The starting design was a 119-residue nanobody set against a DUF7793 domain-containing protein from Chitinimonas, whose sequence here may be a single domain. Numbering is sequential along each chain, with no antibody scheme applied.

Target: MQNTPYPLVWLGDEGILRIDYGRNPRIDLAAISSANAQHRALSLTPRPVLIRGEGTLTSTSEAEAFSISAPVCAITTAVALMQPNLAARLAVKLYLIYHRPPYPCQAFDDEAQALAWLSQYLPAMPENTAGG

Starting binder: EVQLQESGGGLVQAGGSLRLSCAASGRTSSLNIMGWFRQAPGKEREFVAEIFWSSGRTYYADSVKGRFTISRDNAKNTVYLQMNSLKPEDTAVYYCAATLRYSKTGPYWGQGTQVTVSS

Co-folded model of the target and the binder:
Amino acid sequence: MQNTPYPLVWLGDEGILRIDYGRNPRIDLAAISSANAQHRALSLTPRPVLIRGEGTLTSTSEAEAFSISAPVCAITTAVALMQPNLAARLAVKLYLIYHRPPYPCQAFDDEAQALAWLSQYLPAMPENTAGG
Amino acid sequence: EVQLQESGGGLVQAGGSLRLSCAASGRTSSLNIMGWFRQAPGKEREFVAEIFWSSGRTYYADSVKGRFTISRDNAKNTVYLQMNSLKPEDTAVYYCAATLRYSKTGPYWGQGTQVTVSS
């Protein structure tokens, strides 16, 4: 069966796309390409994205190059990176300085704050909300 | 897999109204988003509106806000697009689209229905 394995990708009810690379991931080109393909299958429009992984996260230079490439940029309005430890935050800051993604991209250690920040990159709601 | 069938296109004068329908069939129990796109001759396909199936939340392109309304009938697995105050710039083939919550194979598209708005 193929319920597997990471990356897990799903679209939340509010329209924010989640990508979970799991524990101690090595994010290579195959993994990020899989996440991108799943994102395209789940969304009709570009989405703000929450990315998480736990433990030690590593990535290859090919995956990092892909992360700022046209296939990613075409479907991504912003990225929040969940980074709960100092080494990960420093690595993310170096990544951001070196690659300079063309979309808004920030690291967070609190998921509620990340989701709140991402919500500003959702399409505007109509004046009459779905509460009616 | 899901199949989508649009209907309701036609010719209408500027300022008029039209209502499009899209019925989904097949594995509809996991419908997540349904929506409408349009493509005018020589242009890229562009987003018009979408509705989240479970919550009913809707989103619109800026060019149609206030004029178009997307809605759903969950019992009929059908999404509608009510188009009011139509302009010649709305002339296009309108495509229904859908995604599933758990499928890695999407989005799914209808065949399109022509809307022509004469001045």

All structures and binding outcomes described here came from a model, and none was measured.

The binder gathered I33 (CDR1), F37 (framework), and A97, T99 and P107 (CDR3) around L44, a loop residue of the target. Binder F47 lay against target T45, while CDR3 also reached Q38, A41 and L42 on the preceding helix. In CDR2, E50 formed a salt bridge with target R47, F52 rested on target L11, G15 and R47, and R57 hydrogen-bonded to the backbone of target D13. Binder R57, Y59 and Y60 met the target's tail around P123 to P126. This was the first working design, the baseline on which edits were made and judged.

A98V/G106A, in CDR3, was predicted to be much weaker than the working design. A98 had made no steady contact and G106 had only grazed target A41, yet the variant could not be placed with confidence. The added bulk may have disturbed the shape of CDR3, though the two edits could not be separated.

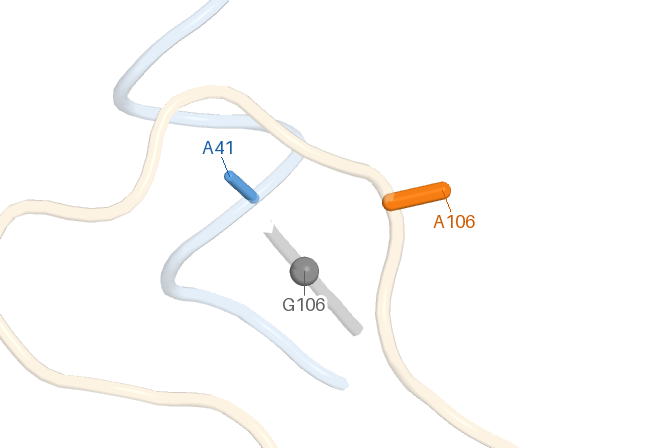
G106A beside target A41, with the old side chain in gray, the new one in orange and target residues in blue. Only one of the repeated predictions is pictured each time, with dashes for its possible hydrogen bonds; only those that persist from model to model count as bonds in the text.

Predicted binding strength for A97L was far lower than for the working design. The alanine, at the base of CDR3, had sat against target L44, and with leucine no reliable pose emerged. Both residues are hydrophobic, so size was the likely problem: a small side chain here seemed to leave room for L44.

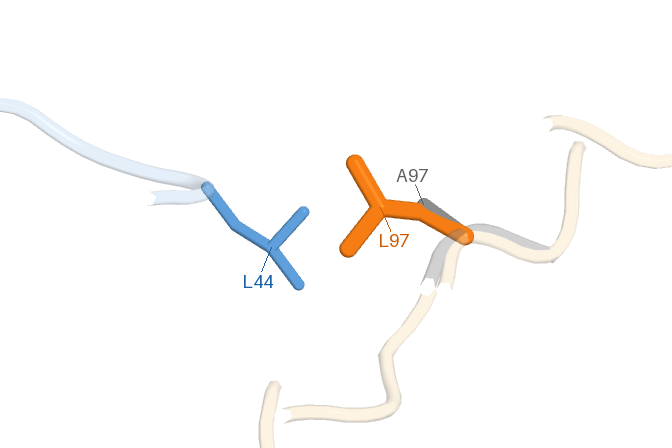
A97L near target L44, with the variant laid onto the earlier pose.

S55N/Y59N, in CDR2, gave a computed gain in affinity. S55 had only brushed target D13, whereas the longer asparagine hydrogen-bonded to its backbone, and binder S54 gained a hydrogen bond to D13 too. N59 kept the tyrosine's contact with target P123 but gave up M125. The polar contacts may have helped, but neither edit was tested alone. Both were carried into the working design.

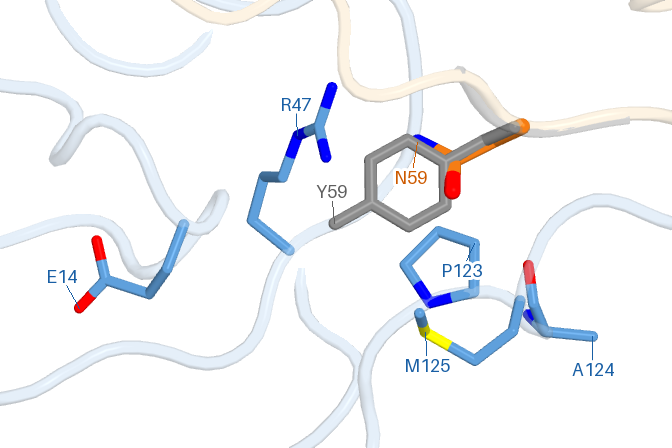
Y59N among target E14, R47, P123, A124 and M125.

Bearing N32I/T99Q, the binder was expected to bind with about the same strength. In CDR1, I32 lay against target L11, G12 and D13, where asparagine had made only glancing contacts. Q99 exchanged threonine's hydrogen bond to the target L42 backbone for bonds to the L44 backbone and R47. The pose shifted, costing binder I33 its hold on target L11 and L44, and S54 its bond to D13. Gains and losses apparently cancelled, and the edits were not kept.

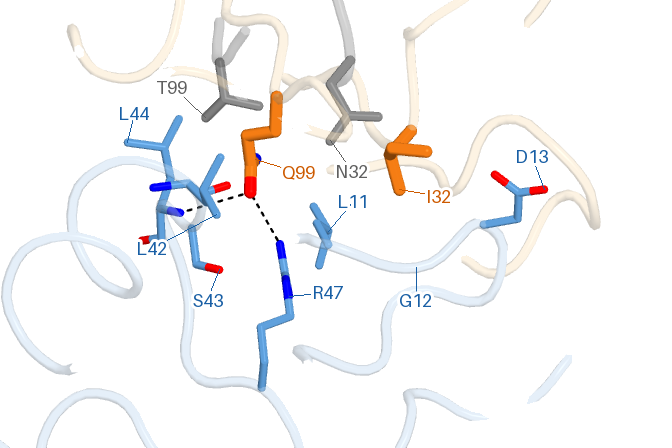
T99Q and N32I with target L11 to D13, L42 to L44, and R47.

As a variant of the working design, P107M was modelled as a far weaker binder. The CDR3 proline had nestled against target A41 and L44, and the methionine variant found no convincing placement. A compact, rigid ring may both fit this surface and brace the loop in a way that a long, flexible chain cannot.

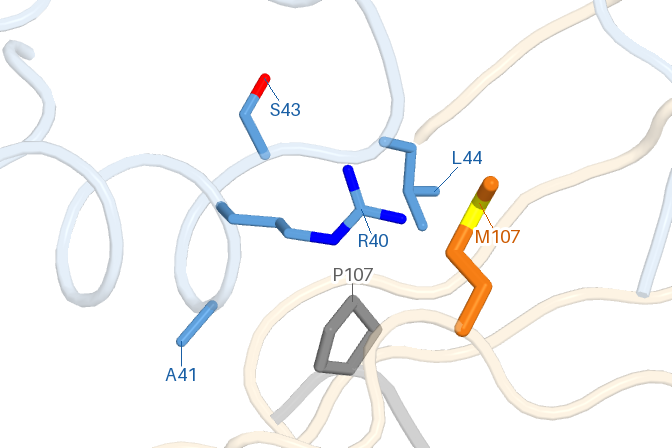
P107M beside target R40, A41, S43 and L44.

S54E/T58R, in CDR2, made little difference to predicted binding. E54 replaced a hydrogen bond to target D13 with a nearby like charge, R58 only skimmed the target's tail, and binder P107 lost target A41. These changes looked unfavorable, so the contacts did not explain the level result. The working design stayed as it was.

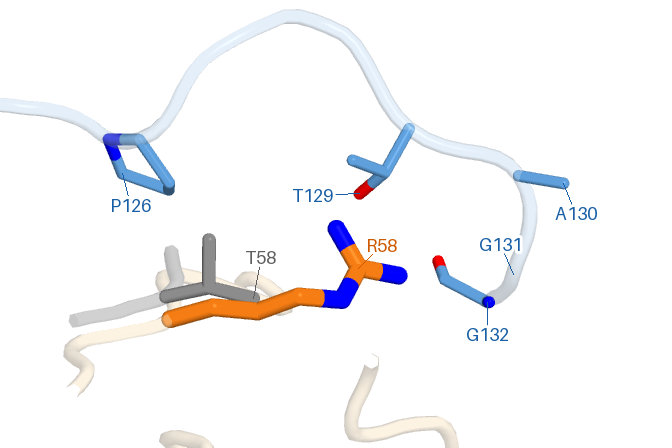
T58R near target P126 and T129 to G132.

G35A/N59P came out much weaker than the working design in the model. A35, in CDR1, grazed target L44 just as glycine had. P59 touched target M125 in place of P123, and binder R57 also settled on M125. Such modest changes did not account for the loss. Strain within the binder, from a methyl group at 35 or proline's constrained backbone at 59, was one possibility.

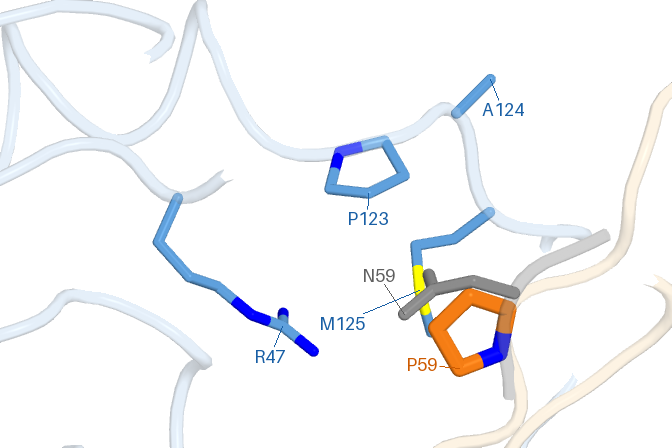
N59P among target R47, P123, A124 and M125.

Computed binding strength for G35N/R57M fell far below that of the working design. G35 had been in marginal contact with target L44, and R57 with target D13, E14 and M125. The variant had no dependable pose. Crowding at 35 was plausible, but so was the loss of a positive charge near two acidic residues.

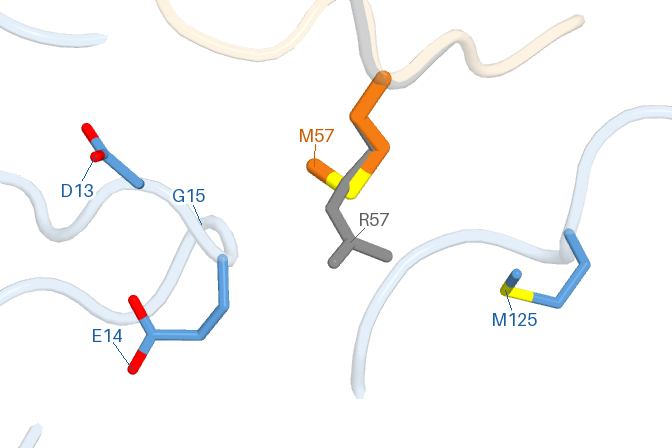
R57M near target D13, E14, G15 and M125, with the variant laid onto the earlier pose.

N55S/K104R brought a predicted loss in affinity. Restoring serine at 55 removed the hydrogen bond to the target D13 backbone, and binder S54 lost its bond to D13 as well. In CDR3, R104 leaned on target Q38 as lysine had. The visible damage was at D13, although a cost from the arginine could not be excluded.

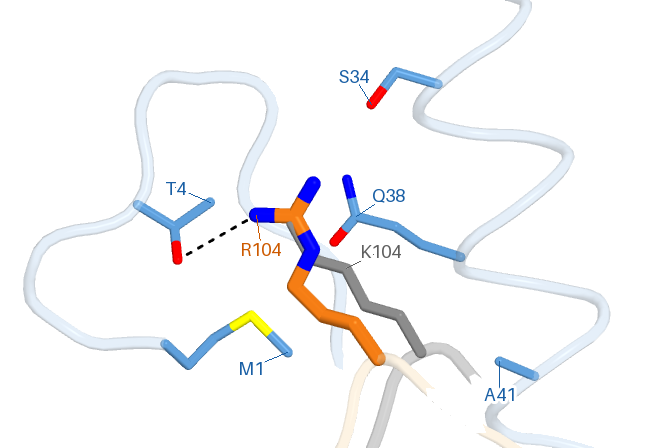
K104R with target M1, T4, S34, Q38 and A41.

With G35I alone, the binder was expected to bind much less strongly. Glycine had sat just within reach of target L44, and isoleucine left the complex without a credible pose. Alanine, asparagine and isoleucine had now all appeared here in heavy losses, suggesting that the position had little room for any side chain.

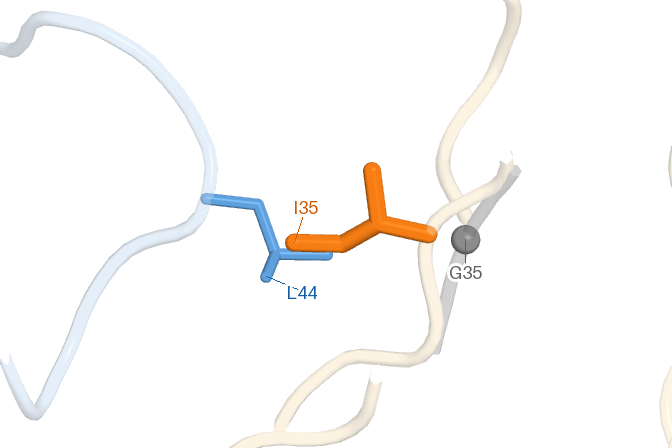
G35I near target L44, with the variant laid onto the earlier pose.

I33Y/P107A made a far weaker binder, according to the model. I33 had spanned target L11 and L44, and P107 had covered A41 and L44, but the variant could not be positioned reliably. Tyrosine may have been too large, or alanine may have lacked proline's fit and rigidity. Each edit altered a partner of L44.

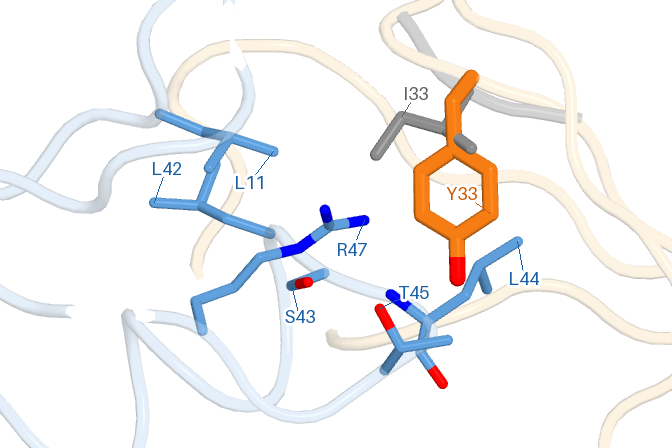
I33Y with target L11, L42 to T45, and R47, the variant laid onto the earlier pose.

N32S/N55R left predicted binding about where it was and was not adopted. S32 only brushed target L11. R55 formed no salt bridge with target D13, and the hydrogen bonds to D13 from binder positions 54 and 55 both disappeared. Those same bonds had been lost with N55S/K104R, so their absence alone did not appear to decide the outcome.

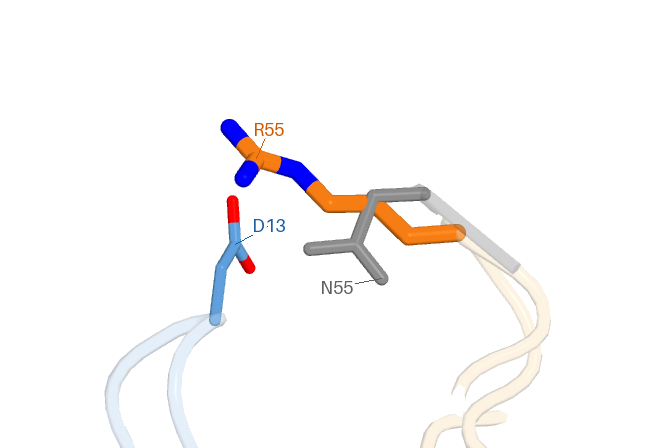
N55R beside target D13.

Against the working design, F52D/N59F was computed to be much weaker. F52 had rested on target D13 and G15, whereas aspartate held no steady contact, perhaps repelled by target D13 and E14. F59 left target P123 for G15, R47 and P126, and the pose moved. The binder gained contacts along target A41 to L44 but lost its bonds to D13 and the contact of I33 with L11. Either edit could have driven the shift.

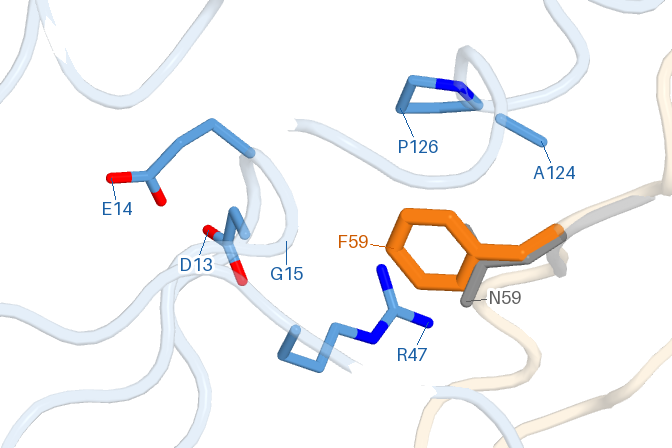
N59F with target D13 to G15, R47, A124 and P126, the old binder laid onto the new pose.

Modelled binding strength for E50L was far lower than for the working design. Leucine could not keep the glutamate's salt bridge with target R47, and no trustworthy pose was found. A hydrophobic group facing that arginine probably left its charge without a partner.

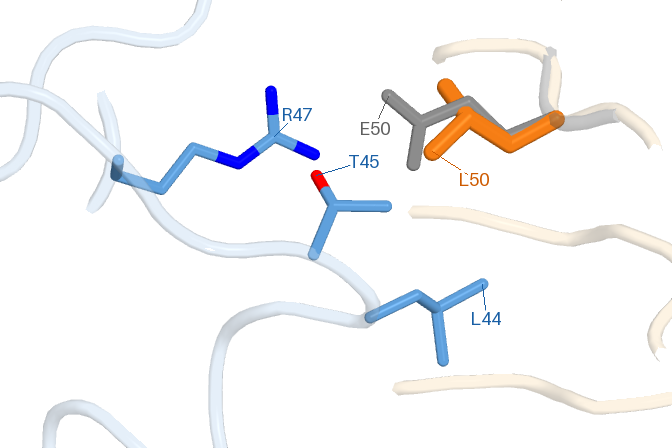
E50L near target L44, T45 and R47, with the variant laid onto the earlier pose.

E50Y produced a large predicted loss in affinity, also without a settled pose. Tyrosine can hydrogen-bond, but it is bulky and neutral. Taken with the leucine result, this suggested that target R47 needed a negative charge opposite it.

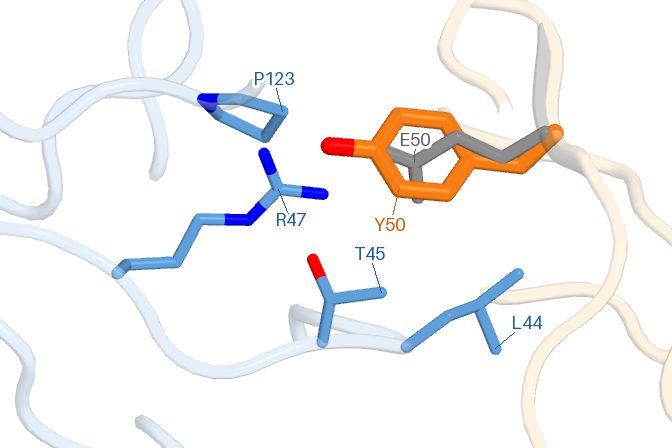
E50Y near target L44, T45, R47 and P123, with the variant laid onto the earlier pose.

Carrying N32M, the binder was predicted to bind more strongly. Asparagine had only grazed target L11 and L42, while methionine packed against L11. A flexible hydrophobic chain plausibly suited this strand leucine. Isoleucine had also reached it without a net gain, but alongside T99Q and in a shifted pose. N32M joined the working design.

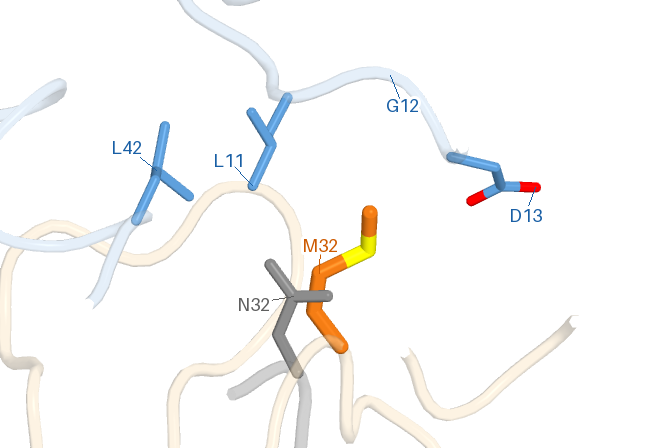
N32M among target L11, G12, D13 and L42.

As a variant of that working design, F52L/S54T was a stronger binder in the model. F52 had touched target L11, D13, G15 and R47, while the smaller leucine settled on E14 and G15. T54 packed against target D13 and hydrogen-bonded to its backbone, as binder N55 lost its own bond there. Binder E50 gained contact with target T45, and R57 with L122 and the P123 backbone. The pair may have let CDR2 seat more closely, and both edits were kept.

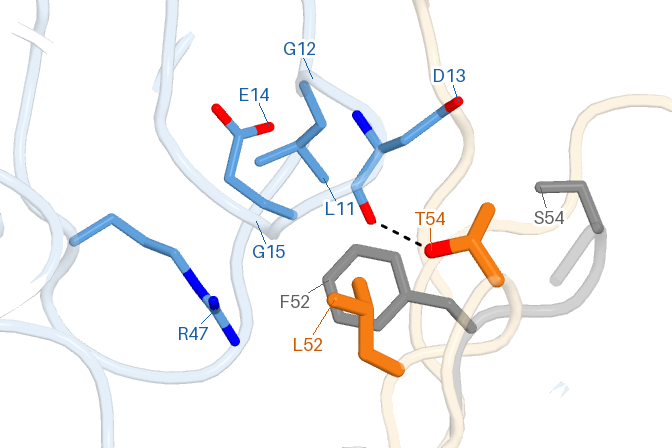
F52L and S54T with target L11 to G15 and R47.

T99Y/K104F, in CDR3, was predicted to impair binding severely. T99 had fitted along target L42, S43 and L44 while hydrogen-bonding to the L42 backbone, and K104 had lain on target Q38. With aromatic rings at both positions, the model gave no firm placement. Crowding was a reasonable inference, but it could not be assigned to either ring.

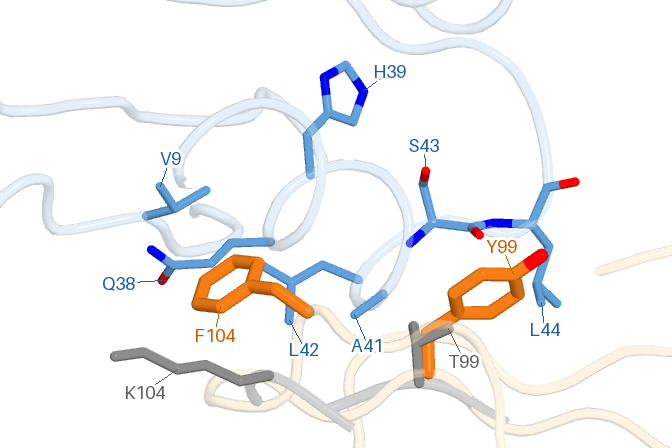
K104F and T99Y near target V9, Q38, H39 and A41 to L44, with the variant laid onto the earlier pose.

The best design overall was N32M/F52L/S54T/S55N/Y59N, with a confidently modelled interface and much stronger predicted binding than the start. Its unedited R101, in CDR3, also hydrogen-bonded to the target L11 backbone and formed a salt bridge with D13, contacts not traceable to a particular edit.

Final binder: EVQLQESGGGLVQAGGSLRLSCAASGRTSSLMIMGWFRQAPGKEREFVAEILWTNGRTNYADSVKGRFTISRDNAKNTVYLQMNSLKPEDTAVYYCAATLRYSKTGPYWGQGTQVTVSS

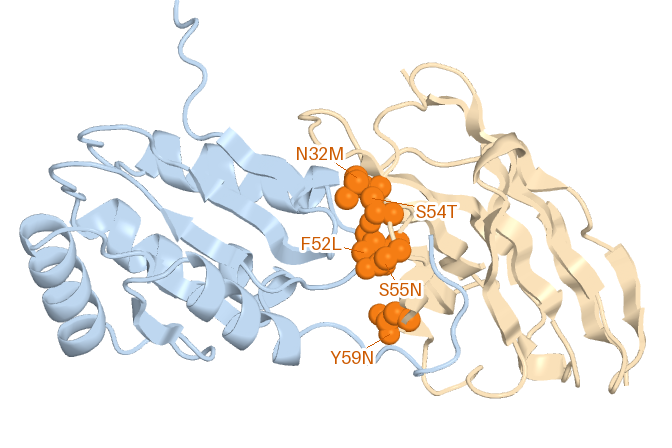
The whole final complex, with the target in pale blue, the binder in pale orange and side chains that differ from the start as orange spheres.

The predictions favored a close-fitting pocket for target L44, built from binder I33, F37, A97, T99 and P107, with glycine at 35 and an acidic residue at 50 to pair with target R47. Target L11 was best served by hydrophobic side chains, M32 together with I33. Along the target's D13 to G15 turn, the preferred combination was a modest hydrophobe at 52, small polar residues at 54 and 55, and R101 opposite D13. Binder R57 and N59 held the tail near target P123, and K104 covered Q38, though none of these was tested alone. The clearest things to avoid were added bulk at 35 or 97, replacing P107, and removing the charge at 50. Aspartate at 52, proline or phenylalanine at 59, and aromatic rings at 33, 99 or 104 were also suspect, on the weaker evidence of paired edits.